The target was a ubiquitin-hydrolase Zn-finger-containing protein from Actinomycetes, or possibly one domain of it: MRPTRRSVMHRLMRPQDLQPQGCEHLLGAPGPEQEPPADGDDPDDLTYCRDCWADGREVWAHLRKCLQCGHVACCDSSPRRHSDAHFKASGHPVMRSVEPGEHWRWCFVDREVG

The starting binder was a 124-residue nanobody: DVQLVESGGGLVQPGGSLRLSCAASGFTSSIYVMGWFRQAPGKEREFIGAIDLRDDYPYYAVSEKGRFTISRDNSKNTLYLQMNSLRPEDTAVYYCAADSNGLTFILSGDKAYWGQGTLVTVSS

Modelled complex:
């Protein structure tokens, strides 16, 4: 949920008048204009799991992008679950779907969708 | 063979409460997640929340946290959605879904099992 666009109303509103915008990790994650570039050789390439590719594999279900470092990795329905492994190794809390038409983000720490 | 049947929808006044049920049958041990979605007229389907069946731990869309609660009856294989402080913008068809994949795959929806939906209308 987005905050209101009226700057004066934002300053005057009590905290309970604003809907929660997410856990601290989701609130701290960059918005679309501030996302890190995807890792690897092509920062715009969201079409493959970097970990699977490094292992000579090309089988995944869906792809996610870490919003802290840009790591693109396969989802928790994929054989290798590299996005989960990335979270466990790095502690980076938030990823988003990079599947066409999907706009949701996931916080691994708080198990929250935003 | 997986079947999901929602119930409990109806007409409710603003500020009211409603509890939806989803009776599940035909599950195999591979079903890991059940969840609730809604679709208002002219809008895209919206995720509300889900529960991991392995540890009964719910997770929610940020926008629904605080007013809606997901729980289940382990003995009846029934999922509940408790909705409080209802508003006219909560008017929608509410769908139960189940997924045999990982926790976040249900958000894509294209491989989930779906119920037929139950209508909730919030109006004075």
């Amino acid at each position: 949920m987005r905050p209101t666009r009226r700057s004066v109303m934002h300053r005057l509103m009590r905290p309970q008048d604003l809907q929660p915008q997410g856990c601290e990790h989701l609130l701290g994650a960059p918005g679309p204009e501030q996302e890190p570039p995807a890792d690897g050789d092509d920062p715009d390439d969201l079409t493959y799991c970097r970990d699977c590719w490094a292992d000579g594999r090309e089988v995944w279900a869906h792809l996610r992008k870490c919003l802290q470092c840009g790591h693109v990795a396969c989802c928790d329905s994929s054989p290798r679950r590299h996005s989960d492994a990335h979270f466990k190794a790095s502690g980076h809390p938030v990823m988003r779907s990079v599947e066409p038409g999907e706009h949701w983000r996931w916080c691994f720490v708080d198990r929250e969708v935003g | 063979d997986v079947q999901l049947v929602e119930s409990g929808g109806g007409l409710v006044q603003p500020g009211g409460s409603l509890r939806l049920s989803c009776a599940a049958s035909g599950f195999t041990s591979s079903i890991y997640v059940m969840g609730w979605f809604r679709q208002a007229p002219g809008k895209e389907r919206e995720f509300i929340g889900a529960i991991d069946l392995r540890d009964d731990y719910p997770y929610y869309a940020v926008s629904e946290k605080g007013r809606f609660t997901i729980s289940r009856d382990n003995s009846k294989n029934t999922l509940y959605l408790q909705m409080n402080s209802l508003r006219p913008e909560d008017t929608a068809v509410y769908y139960c879904a189940a997924d045999s994949n990982g926790l976040t795959f249900i958000l894509s929806g294209d491989k989930a099992y779906w119920g037929q939906g139950t209508l909730v209308t919030v109006s004075s």

The site spanned target strands carrying R64, W106 and R111 to V113, and loops carrying H62, D76, S77, E102 and W104. The binder's CDR2 gathered around target R111, its framework lay along E112 and V113, and its CDR3 reached the loops. Numbering is sequential along each chain and follows no antibody scheme.

None of these binders was made or assayed; all structures and outcomes were computed. Each mutant was built from and compared with the template, the best design up to that point.

The binder with N101S and S108T was predicted to bind far less avidly than the starting template. In CDR3, N101 had rested against target S77, and S108 had hydrogen-bonded to target H62 and E102. The mutant could not be placed reliably on the target, and the effects of the two swaps could not be separated.

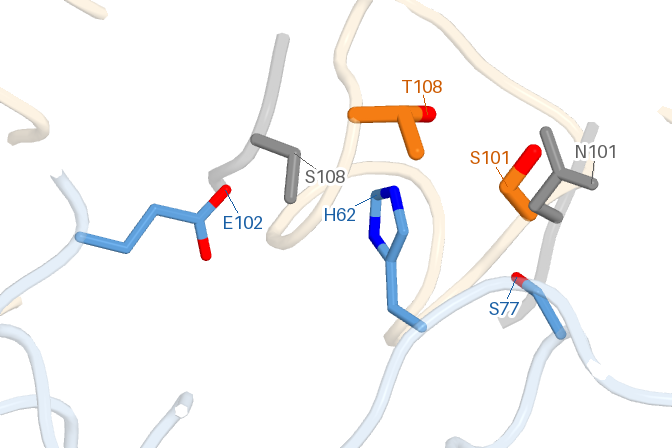
N101S and S108T laid onto the template's pose near target H62, S77 and E102, with old side chains gray, new ones orange and target residues blue. Only one of the repeated predictions is pictured each time, with dashes for its possible hydrogen bonds; the text follows the consensus of the predictions, so the two can differ.

Introducing N101G and F105Y raised predicted binding, and this mutant became the template. G101 only grazed target S77, while Y105 kept the phenylalanine's contacts with target H62 and S77 and extended to A61 and C75. Binder D110 also gained a hydrogen bond to target H62. Broader ring packing or a more pliable backbone may have helped, but neither swap was tried alone.

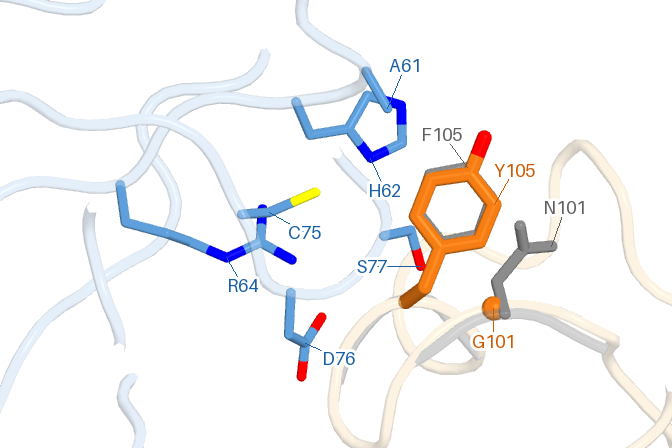
F105Y and N101G with target A61, H62, C75 and S77.

Carrying T104N, the modelled complex appeared less stable than the template. Like threonine, asparagine hydrogen-bonded to target R64 and D76 and lay against target W104 and W106. Nearby, binder L103 gained contact with target W106 and R111, but binder G102 lost its backbone hydrogen bond to target S77. The longer, more polar side chain may have shifted the loop unfavorably.

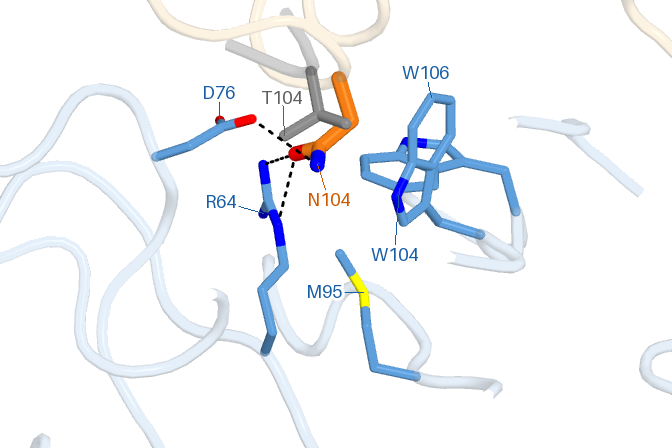
T104N among target R64, D76, W104 and W106.

The L107V mutant was expected to bind more avidly than the template, and the swap was carried forward. Valine met the same hydrophobic patch as leucine, target W104 and V113. Binder S108 lost its hydrogen bond to target H62, and binder D110 came close to the like-charged target E102. These changes did not explain the gain, though the shorter side chain may simply have fitted better.

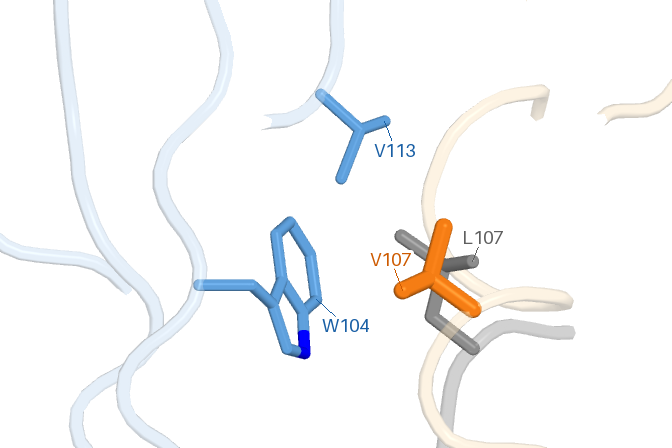
L107V beside target W104 and V113.

Introducing Y105R and S108H sharply lowered predicted binding. Y105 had covered target H62, C75 and S77, and S108 had hydrogen-bonded to target E102. No trustworthy pose emerged for the mutant. Either trading the aromatic ring for a flexible cation or putting a ring in place of the small serine could have been responsible.

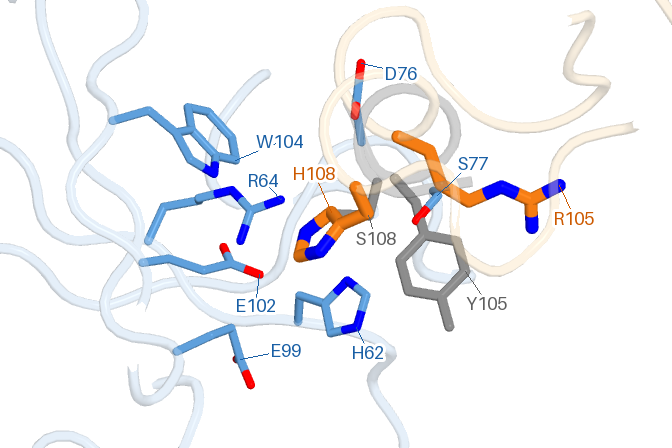
Y105R and S108H with target H62, S77, E102 and W104.

With D110G in the binder, the computed complex looked less stable than the template. The CDR3 aspartate had leaned on target H62 and hydrogen-bonded to it, whereas glycine made no lasting contact. Binder Y59 and L103 picked up contacts with target V113 and W106, respectively, without making up the loss. The bond to H62 was probably worth more than any relief from repulsion by target E102.

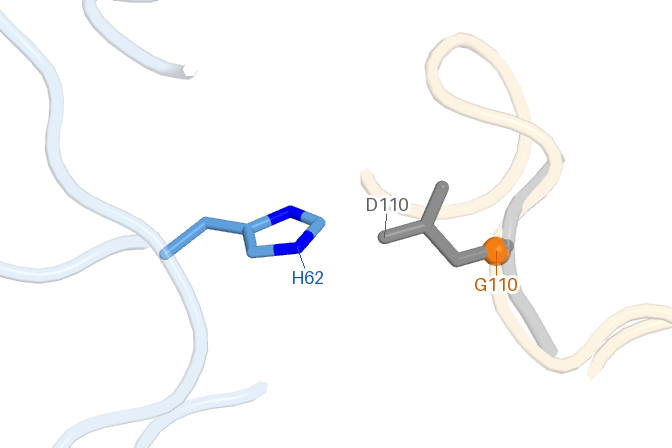
Binder D110G next to target H62.

The binder with S108N was predicted to hold the target far less avidly than the template. Serine had donated a hydrogen bond to target E102; with asparagine, the binding mode became uncertain. Since an amide can also donate hydrogen bonds, this lone swap suggested that size or geometry mattered here, consistent with the earlier pairs containing threonine and histidine.

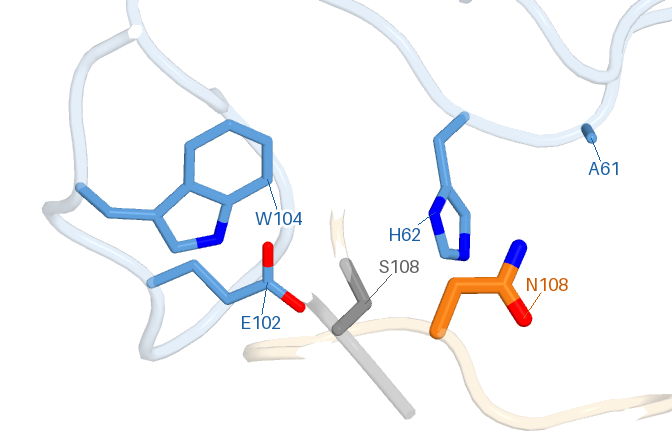
S108N laid onto the template's pose near target H62, E102 and W104.

Introducing Y57D and G102R greatly reduced computed binding. Y57 in CDR2 had lain against target R111, and the G102 backbone in CDR3 had bonded to target S77. The mutant found no convincing placement. Arginine may have crowded the spot where glycine approached the target, although the lost tyrosine ring could also have contributed.

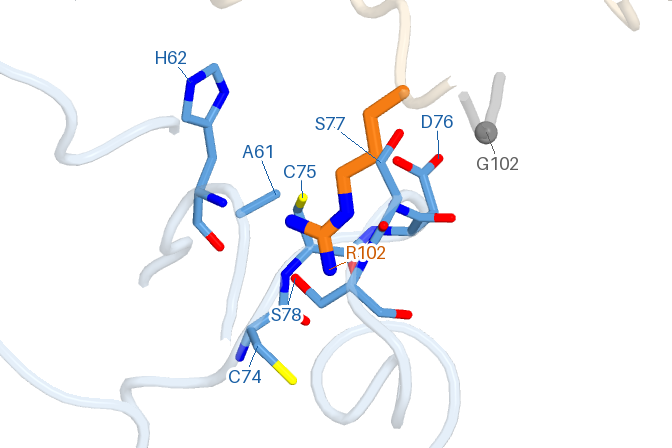
G102R laid onto the template's pose near target C75, D76 and S77.

Carrying Y59E and T104I, the modelled complex appeared far less stable than the template. Y59 had rested on target W106 and R111, and T104 had bonded to target R64 and D76. The new contacts could not be assigned with confidence. Isoleucine kept threonine's branching but lacked its hydroxyl, and glutamate offered the tryptophan no aromatic face, so either swap could have been costly.

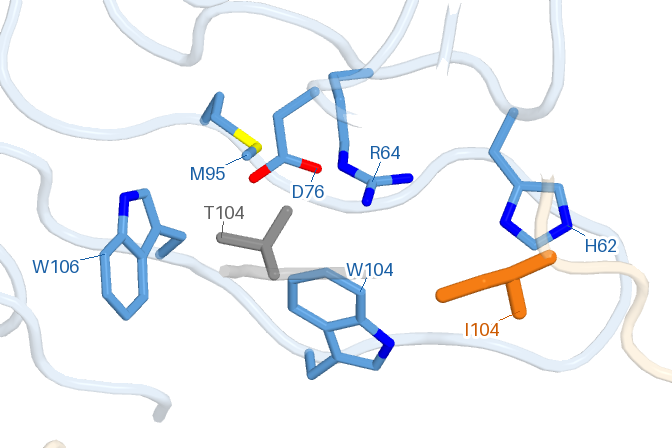
T104I laid onto the template's pose among target R64, D76, W104 and W106.

The mutant with Y59Q and L103E was expected to bind much less avidly than the template. It yielded no dependable pose. Glutamine removed the ring that had met target W106 and R111, while glutamate put a negative charge at a position whose backbone had bonded to target D76. Lost packing and charge repulsion were both plausible causes.

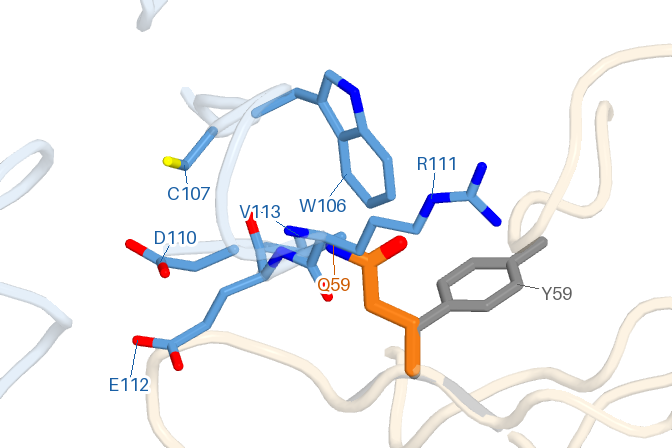
Y59Q laid onto the template's pose near target W106, R111 and V113.

Introducing G102I and T104D cut predicted binding severely. The original residues had tied CDR3 to target S77, D76 and R64, and the mutant had no well-defined position on the site. Isoleucine may have been too bulky, while aspartate, though complementary to target R64, would have brought a charge close to the acidic D76 and the target's tryptophans.

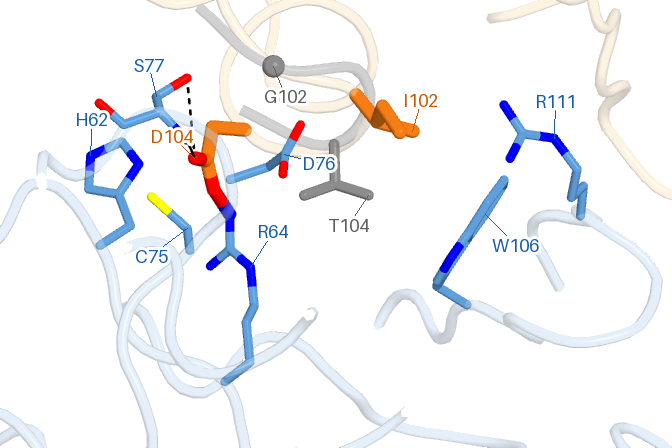
T104D and G102I with target R64, D76, S77 and W106.

With Y57F, the computed complex appeared about as stable as the template, which kept its tyrosine. Phenylalanine lay against target R111 just as tyrosine had, suggesting that the hydroxyl added little at this CDR2 position.

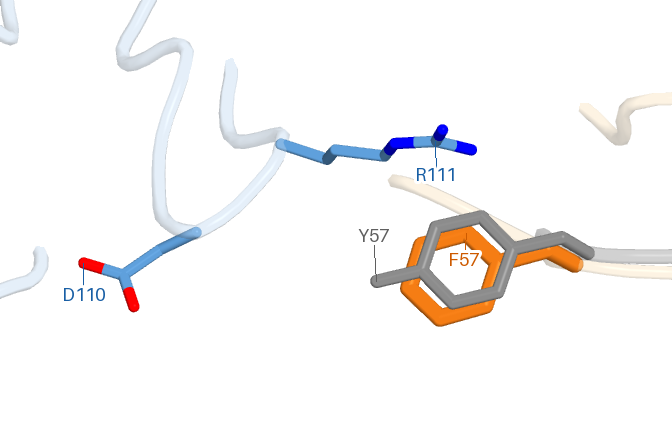
Y57F beside target D110 and R111.

The binder with Y32N and L103P was predicted to bind more avidly than the template and replaced it. Position 32 in CDR1 had no persistent target contact before or after. P103 nestled against target D76, giving up the backbone hydrogen bond that leucine had made there. Binder T104 now reached target M95, and binder D110 no longer sat close to target E102. Proline may have stiffened CDR3 in a favorable shape, but an indirect contribution from Y32N could not be excluded.

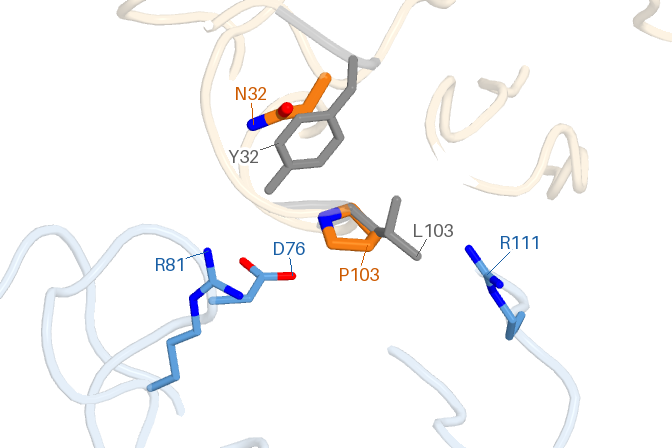
L103P and Y32N, with target D76, R81 and R111.

Introducing T104L and S108W lowered expected binding by a wide margin. Both swaps removed hydroxyls, from residues that had bonded to target R64 and D76 and to target E102, respectively. No credible pose remained, perhaps because large hydrophobic side chains could neither fit these positions nor satisfy their charged partners.

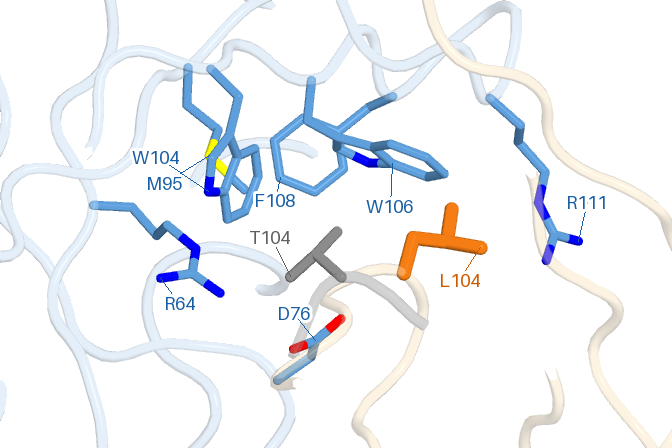
T104L laid onto the template's pose among target R64, D76, M95 and W106.

Carrying G102S, the modelled complex appeared far less stable than the template. Serine kept the backbone bond to target S77 and even added hydrogen bonds and packing with D76 and S77. However, binder P103, T104 and Y105 lost their packing against target D76, M95 and C75, respectively. Even a small side chain here seemed to displace the neighboring residues, at a cost the new bonds did not repay.

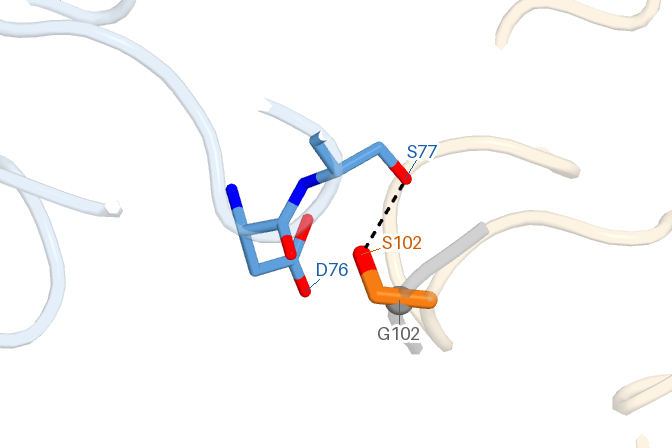
G102S beside target D76 and S77.

The mutant with Y59G and P103E was predicted to bind far less avidly than the template. Y59 had contacted target W106 and R111, P103 had contacted target D76, and the mutant could not be positioned with any certainty. As in the Y59Q and L103E pair, loss of the ring coincided with a new acid near D76, so their shares remained unresolved.

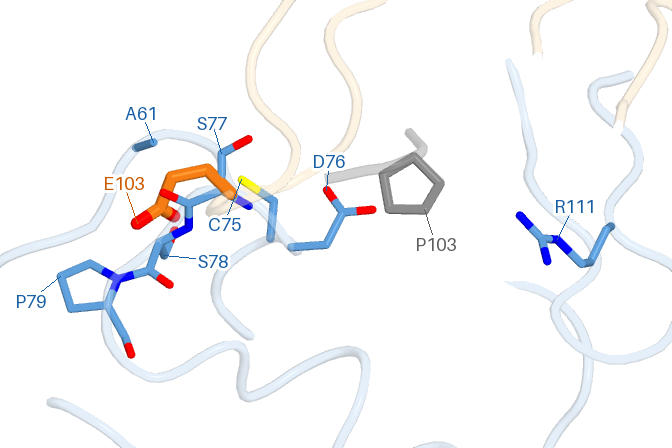
P103E laid onto the template's pose near target D76, S77 and R111.

The best design overall carried Y32N, N101G, L103P, F105Y and L107V. Its predicted binding was far better than that of the start, and its interface was modelled with confidence.

Its sequence was: DVQLVESGGGLVQPGGSLRLSCAASGFTSSINVMGWFRQAPGKEREFIGAIDLRDDYPYYAVSEKGRFTISRDNSKNTLYLQMNSLRPEDTAVYYCAADSGGPTYIVSGDKAYWGQGTLVTVSS

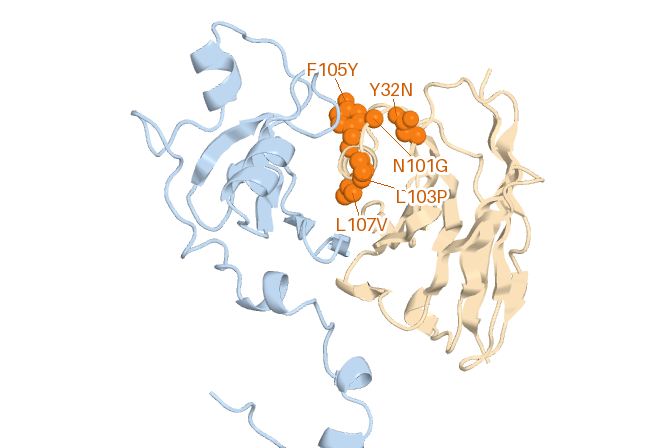
The whole final complex, with the target pale blue, the binder pale orange and the side chains that differ from the start as orange spheres.

Taken together, the predictions favored a compact CDR3 fitted closely against target D76 and S77. That meant glycine at binder position 102 and threonine at 104, which bonded to target R64 and D76 while touching M95, W104 and W106. They also favored valine at 107 against target W104 and V113, serine at 108 for target E102, and aspartate at 110 for target H62. Glycine at 101, proline at 103 and tyrosine at 105 belonged to the preferred loop, though each arrived as part of a pair.

Outside CDR3, the favored designs kept an aromatic ring at binder position 57, either tyrosine or phenylalanine, against target R111, and tyrosine at 59 against W106 and R111. They also retained the salt bridges from binder D52 and D55 to target R111 and from binder K65 to target E112, and the framework contacts of F47, Y60 and V62 around target V113, none of which was varied. The clearest things to avoid were a side chain at binder position 102 and anything larger than serine at 108, followed by replacing T104 or stripping away D110. On the evidence of paired swaps only, the predictions also disfavored an acid at 103, arginine at 105 and loss of the ring at 59.